User: The target is ribosomal silencing factor RsfS from a Verrucomicrobiales bacterium.

Target sequence: MPNKTPETAPRQLAILCAELADKVKAEDVRVLDVRGVSGVTDYFVLATGNNEPHVRAIWNEIARRTKELHLTTTRNPEGARSGKWVVLDFYDVVVHVLHRDQRTEYDLDALWNDAPTVPLPFIEKATA

Starting nanobody, numbered sequentially along the chain: EVQLVESGGGLVQAGGSLRLSCVASGISIRFHFMAWYRQPPGNERDWVATIIFGKTKYADSVKGRFTVSRDNAKNTLYLQMNSLEPEDTATYYCWDAPSNIWGQGTLVTVSS

Computed backbone of the complex, before any changes:
Amino acid sequence: MPNKTPETAPRQLAILCAELADKVKAEDVRVLDVRGVSGVTDYFVLATGNNEPHVRAIWNEIARRTKELHLTTTRNPEGARSGKWVVLDFYDVVVHVLHRDQRTEYDLDALWNDAPTVPLPFIEKATA
Amino acid sequence: EVQLVESGGGLVQAGGSLRLSCVASGISIRFHFMAWYRQPPGNERDWVATIIFGKTKYADSVKGRFTVSRDNAKNTLYLQMNSLEPEDTATYYCWDAPSNIWGQGTLVTVSS
């Protein structure tokens, strides 16, 4: 598995999705490079909302802005009605927006501890 | 309309095997957090196994005997159950986390 890969359009889209989530104050934003562990997609974006309206604000911002910028055609988001776990499938980039309770209960970060993370410098300063 | 439909349950002798299917419609499950649960007669629903994308976790009581998998082309979640014991007797349900939808269940009876 290569540890370093060139910039690609899917990587740029994943980083944009993370940036959009951060702008609406999503928690625990991560981008995972899953090309070495997947076979069906290139990047996962994880973002966490504090409550159901916050989850909605996060995925709405991502879907509207990526479509407005002509970067992707959004399929129907899955899980939006419940507001607890929303999946945006952009083919080479998959975004999971979770309510805080689901992120914690299922320990999702440990499930993919074998996938490299993409650096997100616009976020990591705030947590120091 | 989102639906999950389980099948494959039935009567099997202890030590035997069964494969359960959960066919999804109205959603694409390939990247979803999904799980199998079971409800033994007269008991609460218990977690059995979880899959999200390609990562799996299992309850200790089924580890090494049960395998969860997914066929994205058929939009179907599977539970392969081997070395079945009478304690595995239950109604088995699949669950999709994003939609929060449960199937109707399929009954597995393991006789001694």

Every structure and outcome here reflects a computed view of the interface rather than a laboratory measurement.

The first round is I27->L + P98->Q. Binder I27 rests against target E78, while binder P98 touches target W85 and V87 and makes a backbone hydrogen bond to S82. Does the binder become less sticky?

Advisor: Yes, it is predicted to be less sticky, so the starting design remains the parent. No reliable binding arrangement emerges. Polar, flexible glutamine may be a poor substitute for a proline ring against nonpolar side chains, though either edit could be responsible.

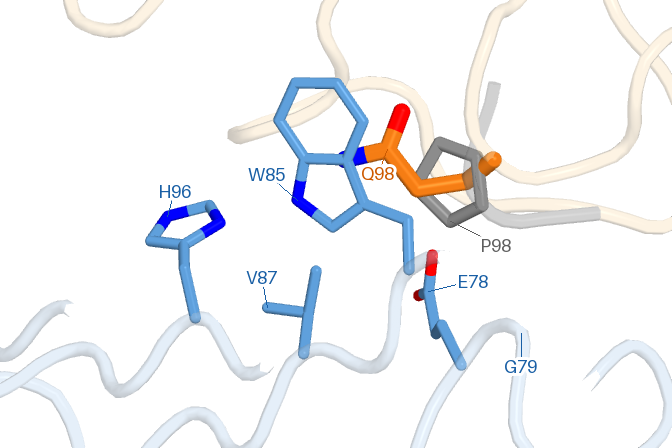
P98->Q is shown with the old side chain in gray, the new one in orange, and target residues including W85 and V87 in blue. The close-ups each come from a single predicted structure, whose polar contacts are dashed; the text goes by what most predictions agree on, which may be fewer bonds.

User: Binder F33 contacts target W85, Y106 and L108. Binder K55 lies against target L111 and W112 and forms a salt bridge with D114. Does F33->W + K55->D retain less affinity than the parent?

Advisor: Yes, it retains less predicted affinity, and its placement is uncertain. Tryptophan may crowd its neighbors, and aspartate would bring a negative charge toward the negative D114.

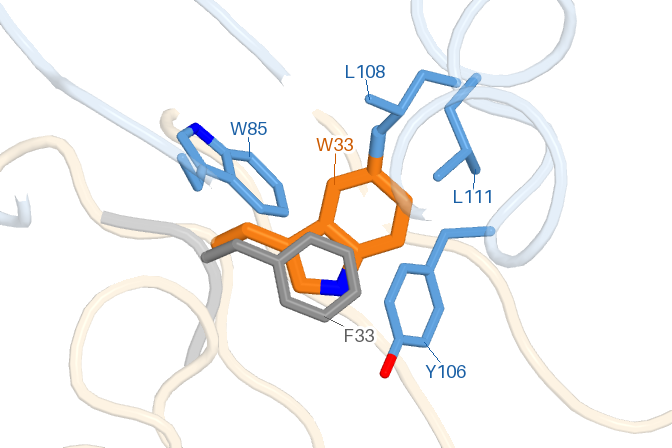
F33->W is shown beside target W85, Y106, L108 and L111.

User: Binder F31 touches target V40, T41, D89 and V94, while binder S99 grazes target G79. Evaluate the effect of F31->I + S99->T.

Advisor: Predicted affinity increases, and this becomes the parent. I31 contacts target V87, D89 and V94 and forms a backbone hydrogen bond to H96. Binder F53 gains contact with target V94, while T99 still only grazes G79. The smaller isoleucine may let CDR1, the first binding loop, settle against the target's strands, although its effect is not isolated.

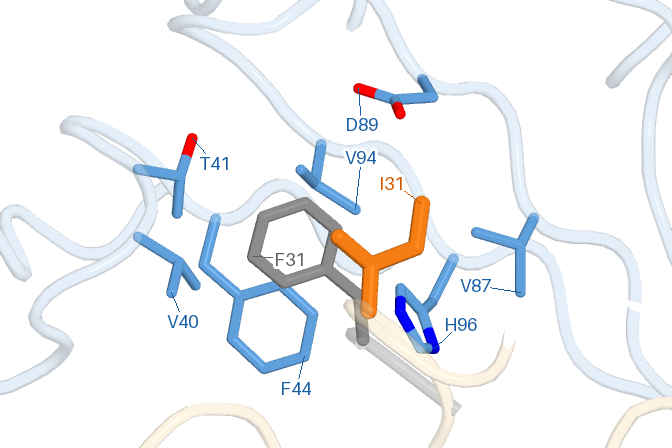
F31->I is shown among target V40, V87, D89, V94 and H96.

User: Binder F53 touches target S38, V40, T41, F44, V94 and W112, while binder N100 has no lasting contact. Is binding lower or higher after F53->I + N100->D?

Advisor: Modelled binding is higher, and both edits carry forward. I53 keeps just F44 and W112, D100 has no stable partner, and binder H32 gains contact with target V87. An aliphatic side chain may fit here more comfortably than a ring, or the added charge may matter. The contacts alone do not explain the gain.

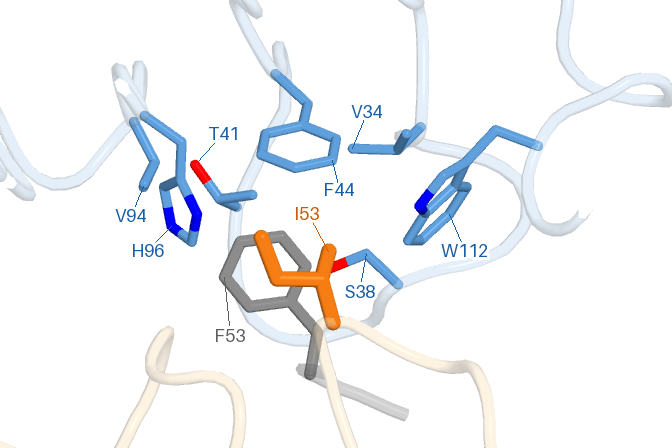
F53->I is shown near target S38, T41, F44, V94 and W112.

User: In CDR2, binder I52 brushes target F44, H96, L111 and W112, and binder G54 brushes target V37 and S38. Does I52->R + G54->A make the binder less sticky?

Advisor: Yes, it is predicted to be far less sticky, with no dependable complex. Arginine may force a charge into largely nonpolar surroundings, while alanine may restrict a turn that needs glycine's flexibility.

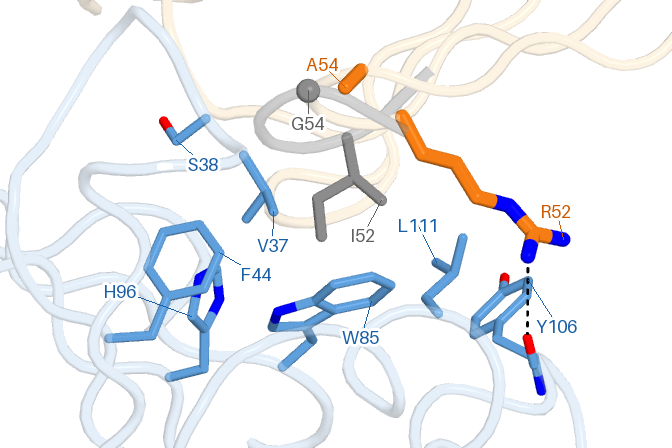
I52->R + G54->A is shown with target V37, S38, F44, H96 and L111.

User: Binder I31 now touches target V87 and V94, with its backbone bonded to H96. Binder P98 rests on target W85 and V87. Does I31->L + P98->L retain less affinity?

Advisor: Yes, it is expected to retain less. Both leucines keep those nonpolar partners, L31 adds target D89, L98 adds target E78, and binder K55 reaches target V37. However, the H96 bond disappears, as do the packing of binder I27 and H32 against E78 and the backbone bond from binder S28 to it. The new shapes may nudge CDR1 out of position.

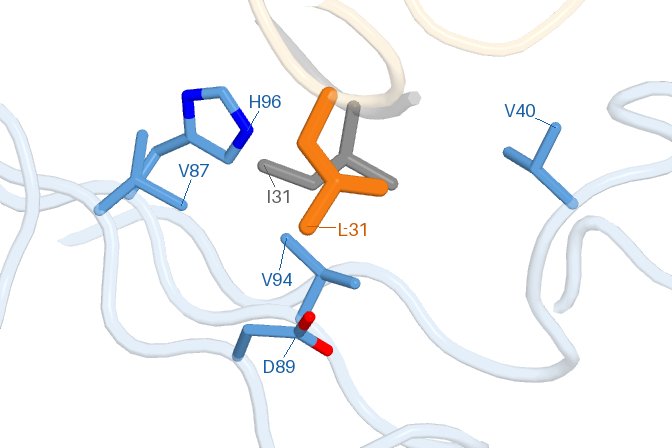
I31->L is shown beside target V87, D89, V94 and H96.

User: Binder S28 makes a backbone hydrogen bond to target E78, and binder K55 meets target L111, W112 and D114. Evaluate S28->T + K55->E.

Advisor: Computed affinity decreases sharply, leaving no trustworthy arrangement to inspect. Charge reversal beside D114 is a likely cause, since it would turn attraction into repulsion. Threonine's extra methyl group could also disturb CDR1.

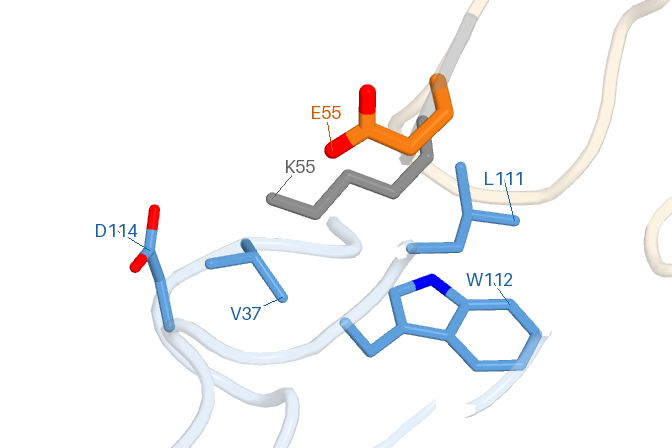
K55->E is shown near target V37, L111, W112 and D114.

User: Binder I53 sits against target F44 and W112, and binder K55 shares W112 while also reaching target L111 and D114. Is binding lower or higher after I53->F + K55->V?

Advisor: Much lower in the prediction, and the binder has no clear placement. Valine cannot form lysine's salt bridge or match its reach, which may explain the loss. Phenylalanine at 53 is compatible with earlier parents, so it seems unlikely to be the whole cause.

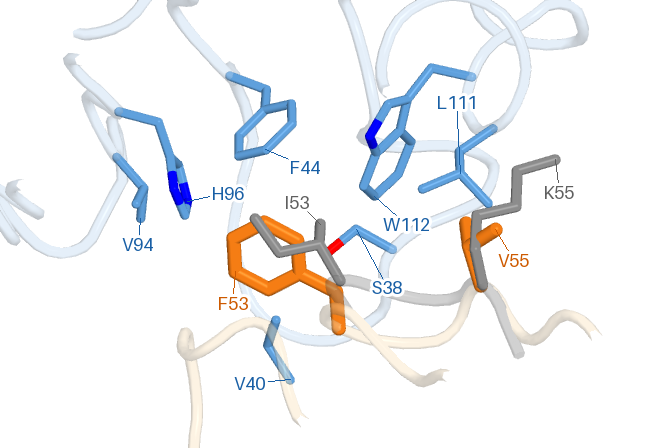
I53->F + K55->V is shown with target V40, F44, L111 and W112.

User: Binder R30 lies against target V40 and Y91, hydrogen bonds to their backbones and forms a salt bridge with D89. Binder I53 touches target F44 and W112. Is R30->A + I53->V less sticky?

Advisor: Yes, far less sticky by prediction, with no convincing complex. Alanine removes arginine's charge and side-chain hydrogen bonds, and valine may leave nonpolar space unfilled.

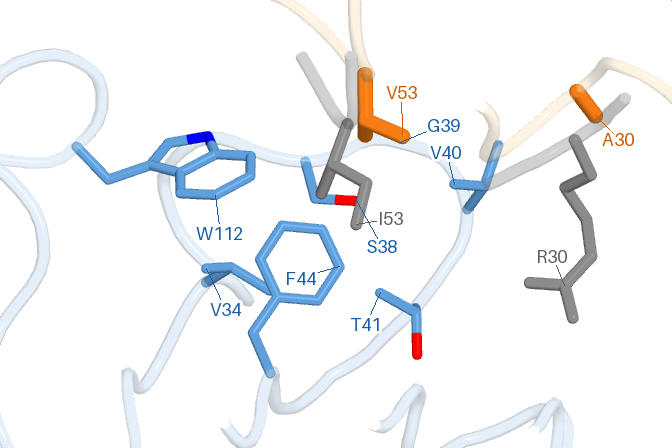
R30->A + I53->V is shown near target S38, V40, T41, F44 and W112.

User: Binder I31 meets target V87, V94 and H96, and binder F33 meets target W85, Y106 and L108. Does I31->Y + F33->L retain less affinity?

Advisor: Yes, it retains much less modelled affinity, and its contacts cannot be assigned reliably. Tyrosine may be too bulky against the strands, while leucine lacks the flat face that probably suits W85 and Y106.

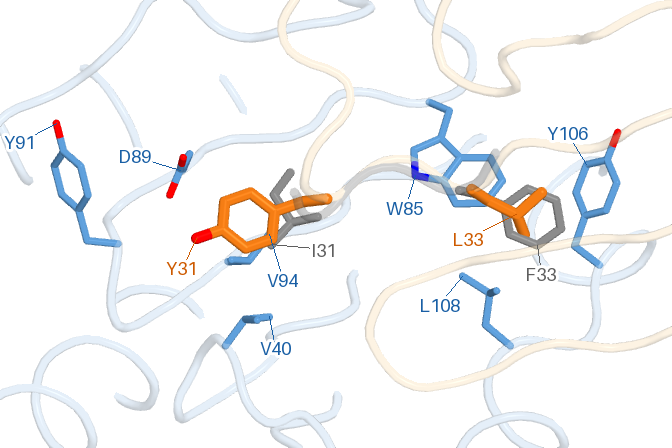
I31->Y + F33->L is shown among target W85, D89, V94, Y106 and L108.

User: Binder A97 and F33 both touch target W85, with F33 also against target Y106 and L108. Evaluate F33->Y + A97->F.

Advisor: Predicted affinity decreases greatly, and no settled arrangement appears. Adding a hydroxyl at one position and a whole ring at the other may overfill the space around W85.

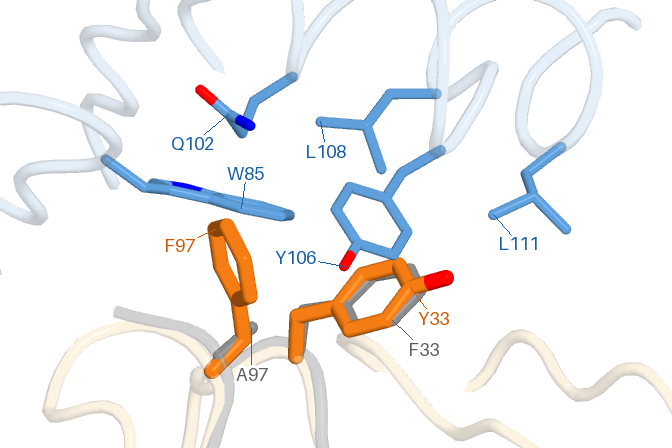
F33->Y + A97->F is shown beside target W85, Q102, Y106 and L108.

User: F33->V + G54->K replaces that same binder ring, along with the glycine skimming target V37 and S38. Is binding lower or higher?

Advisor: Computed binding is far lower, without a credible complex. Valine probably cannot span target W85, Y106 and L108, and lysine may crowd or strain the CDR2 turn.

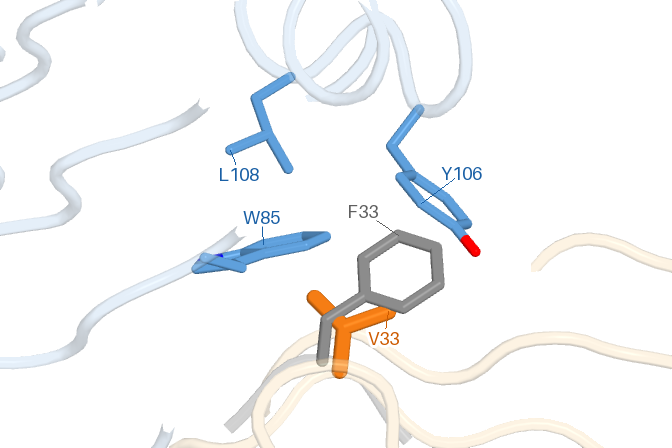
F33->V is shown with target W85, Y106 and L108.

User: Binder I27 leans on target E78, while binder I52 only brushes target F44, H96, L111 and W112. Does I27->L + I52->V make the binder less sticky?

Advisor: Yes, it is modelled as less sticky. V52 settles against W112 and binder I53 gains target V40, but L27 hardly reaches E78. Binder R30 also loses its packing against V40, and binder I31 its backbone bond to H96. Closer CDR2 contact seems not to make up for a loosened CDR1.

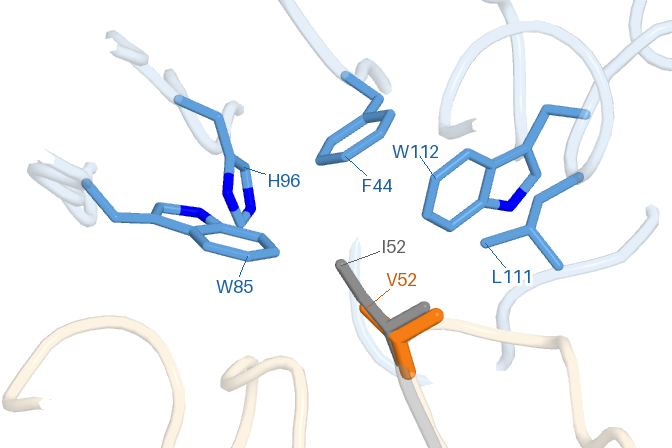
I52->V is shown near target F44, H96, L111 and W112.

User: Binder R30 engages target V40, D89 and Y91, and binder W95 rests against target Y106. Does R30->L + W95->E retain less affinity?

Advisor: Yes, less in the prediction. L30 keeps only V40, and E95 hydrogen bonds to Y106. Binder I53 gains target S38 and binder A97 gains Y106, but binder S28 loses its bond to target E78. The additions probably cannot replace arginine's polar network and tryptophan's broad surface.

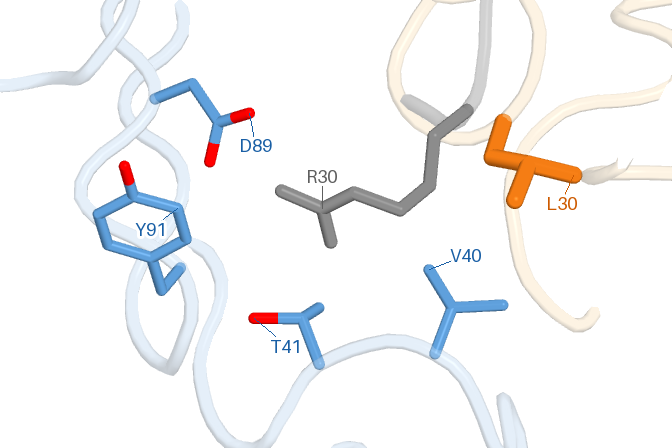
R30->L is shown beside target V40, T41, D89 and Y91.

User: Evaluate R30->A + K57->Y, which changes the binder arginine paired with target D89 and the binder lysine lying against target L111.

Advisor: Expected affinity decreases steeply, and the binder's position is unresolved. Both variants with alanine at 30 fare very poorly, suggesting that the arginine matters, though tyrosine at 57 may carry its own cost.

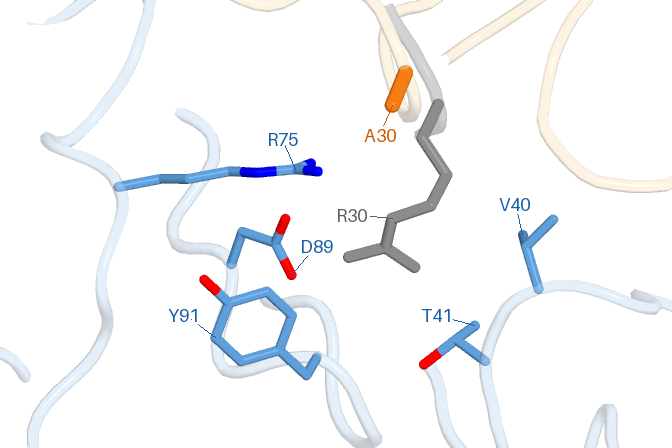
R30->A is shown among target V40, R75, D89 and Y91.

User: Binder I53 sits on target F44 and W112, both of which binder I52 grazes. Is binding lower or higher after I52->V + I53->Y?

Advisor: Predicted binding is lower. V52 contacts W112, while Y53 touches target V40, T41, F44 and W112 and hydrogen bonds to H96. Binder I31 loses its own bond to H96. Tyrosine might compete for that histidine, but the bond also vanishes in the other V52 variant, so the cause is unclear.

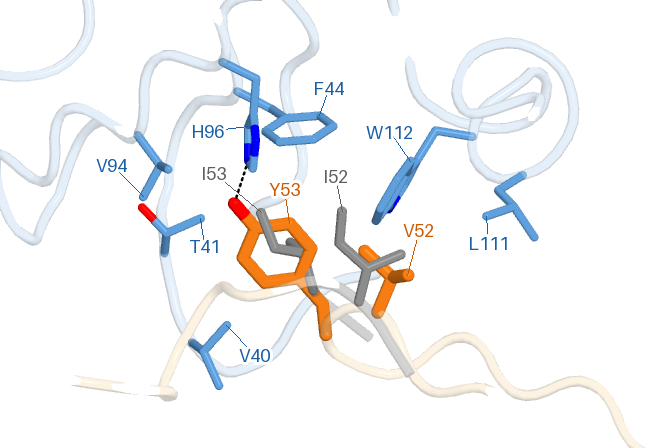
I52->V + I53->Y is shown with target V40, T41, F44, H96 and W112.

User: Binder G26 skims target R75 and E78, and binder P98 contacts target W85 and V87. Is G26->S + P98->L less sticky?

Advisor: Yes, it is computed to be less sticky. S26 has no persistent contact, and L98 keeps proline's partners. Binder I27 and S28 lose their hold on E78, and binder I31 loses its bond to target H96. Both L98 variants share these losses, hinting that proline in CDR3 helps keep CDR1 seated.

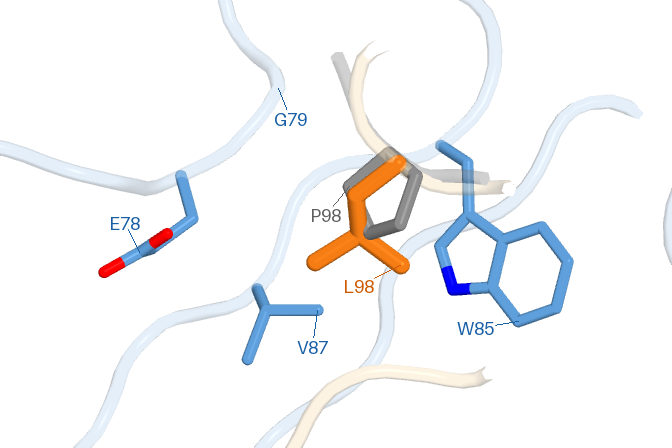
P98->L is shown near target E78, G79, W85 and V87.

User: Binder G54 lightly touches target V37 and S38, while binder K55 meets target L111, W112 and D114. Does G54->L + K55->Q retain less affinity?

Advisor: Yes, far less predicted affinity, with no well-defined complex. Leucine may not fit the turn, and glutamine, although fairly long and polar, lacks the charge for a salt bridge.

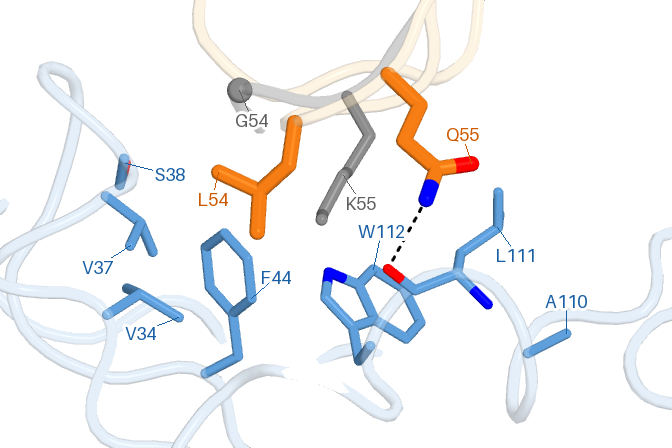
G54->L + K55->Q is shown beside target V37, S38, L111, W112 and D114.

User: Binder I53 contacts target F44 and W112, and binder A97 contacts target W85. Evaluate I53->L + A97->G.

Advisor: Predicted affinity increases greatly, and this becomes the parent. L53 keeps F44 and W112, adds target V40, T41 and V94, and makes a backbone hydrogen bond to S38. G97 only grazes W85. Leucine branches farther from the backbone than isoleucine, which may let it fill the pocket better. Glycine could also help by easing the fit around W85, so neither edit earns sole credit.

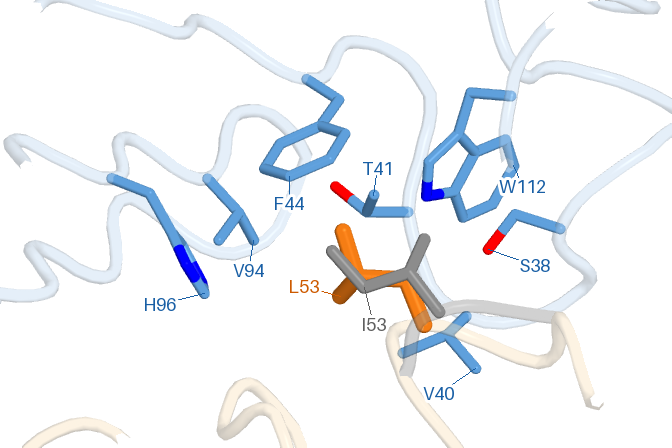
I53->L is shown among target S38, V40, T41, F44, V94 and W112.

User: Which design is best overall?

Advisor: The design carrying F31->I + F53->L + A97->G + S99->T + N100->D relative to the start. It is predicted to bind far better than the starting nanobody, with a confidently modelled interface.

Final sequence: EVQLVESGGGLVQAGGSLRLSCVASGISIRIHFMAWYRQPPGNERDWVATIILGKTKYADSVKGRFTVSRDNAKNTLYLQMNSLEPEDTATYYCWDGPTDIWGQGTLVTVSS

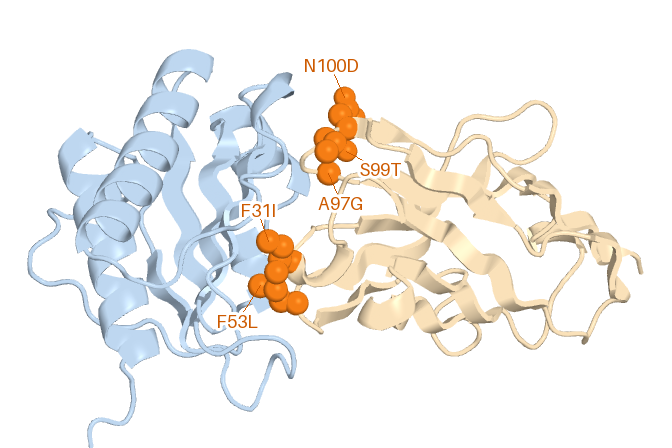
The whole final complex is shown with the target in pale blue, the binder in pale orange, and side chains that differ from the start as orange spheres.

User: What does this target want from a binder?

Advisor: The edits come in pairs, so preferences at single positions are inferences. The predictions favor medium-sized aliphatic side chains at binder 31 and 53: isoleucine against target V87 and V94, and leucine in the pocket lined by target V40, F44 and W112. They favor keeping binder F33, W95 and P98 around target W85 and Y106, with glycine at binder 54 and a very small residue at 97.

Around this nonpolar core, they favor long, positive side chains, with binder R30 facing target D89 and binder K55 facing target D114. They also favor preserving the backbone hydrogen bonds from binder S28 to target E78 and from binder I31 to target H96, along with the hold of binder I27 and H32 on E78.

The predictions weigh against removing either positive charge, placing an acid beside target D114, putting arginine at binder 52, or adding bulk around target W85. Extra contacts elsewhere do not appear to pay when CDR1 loses its hydrogen bonds.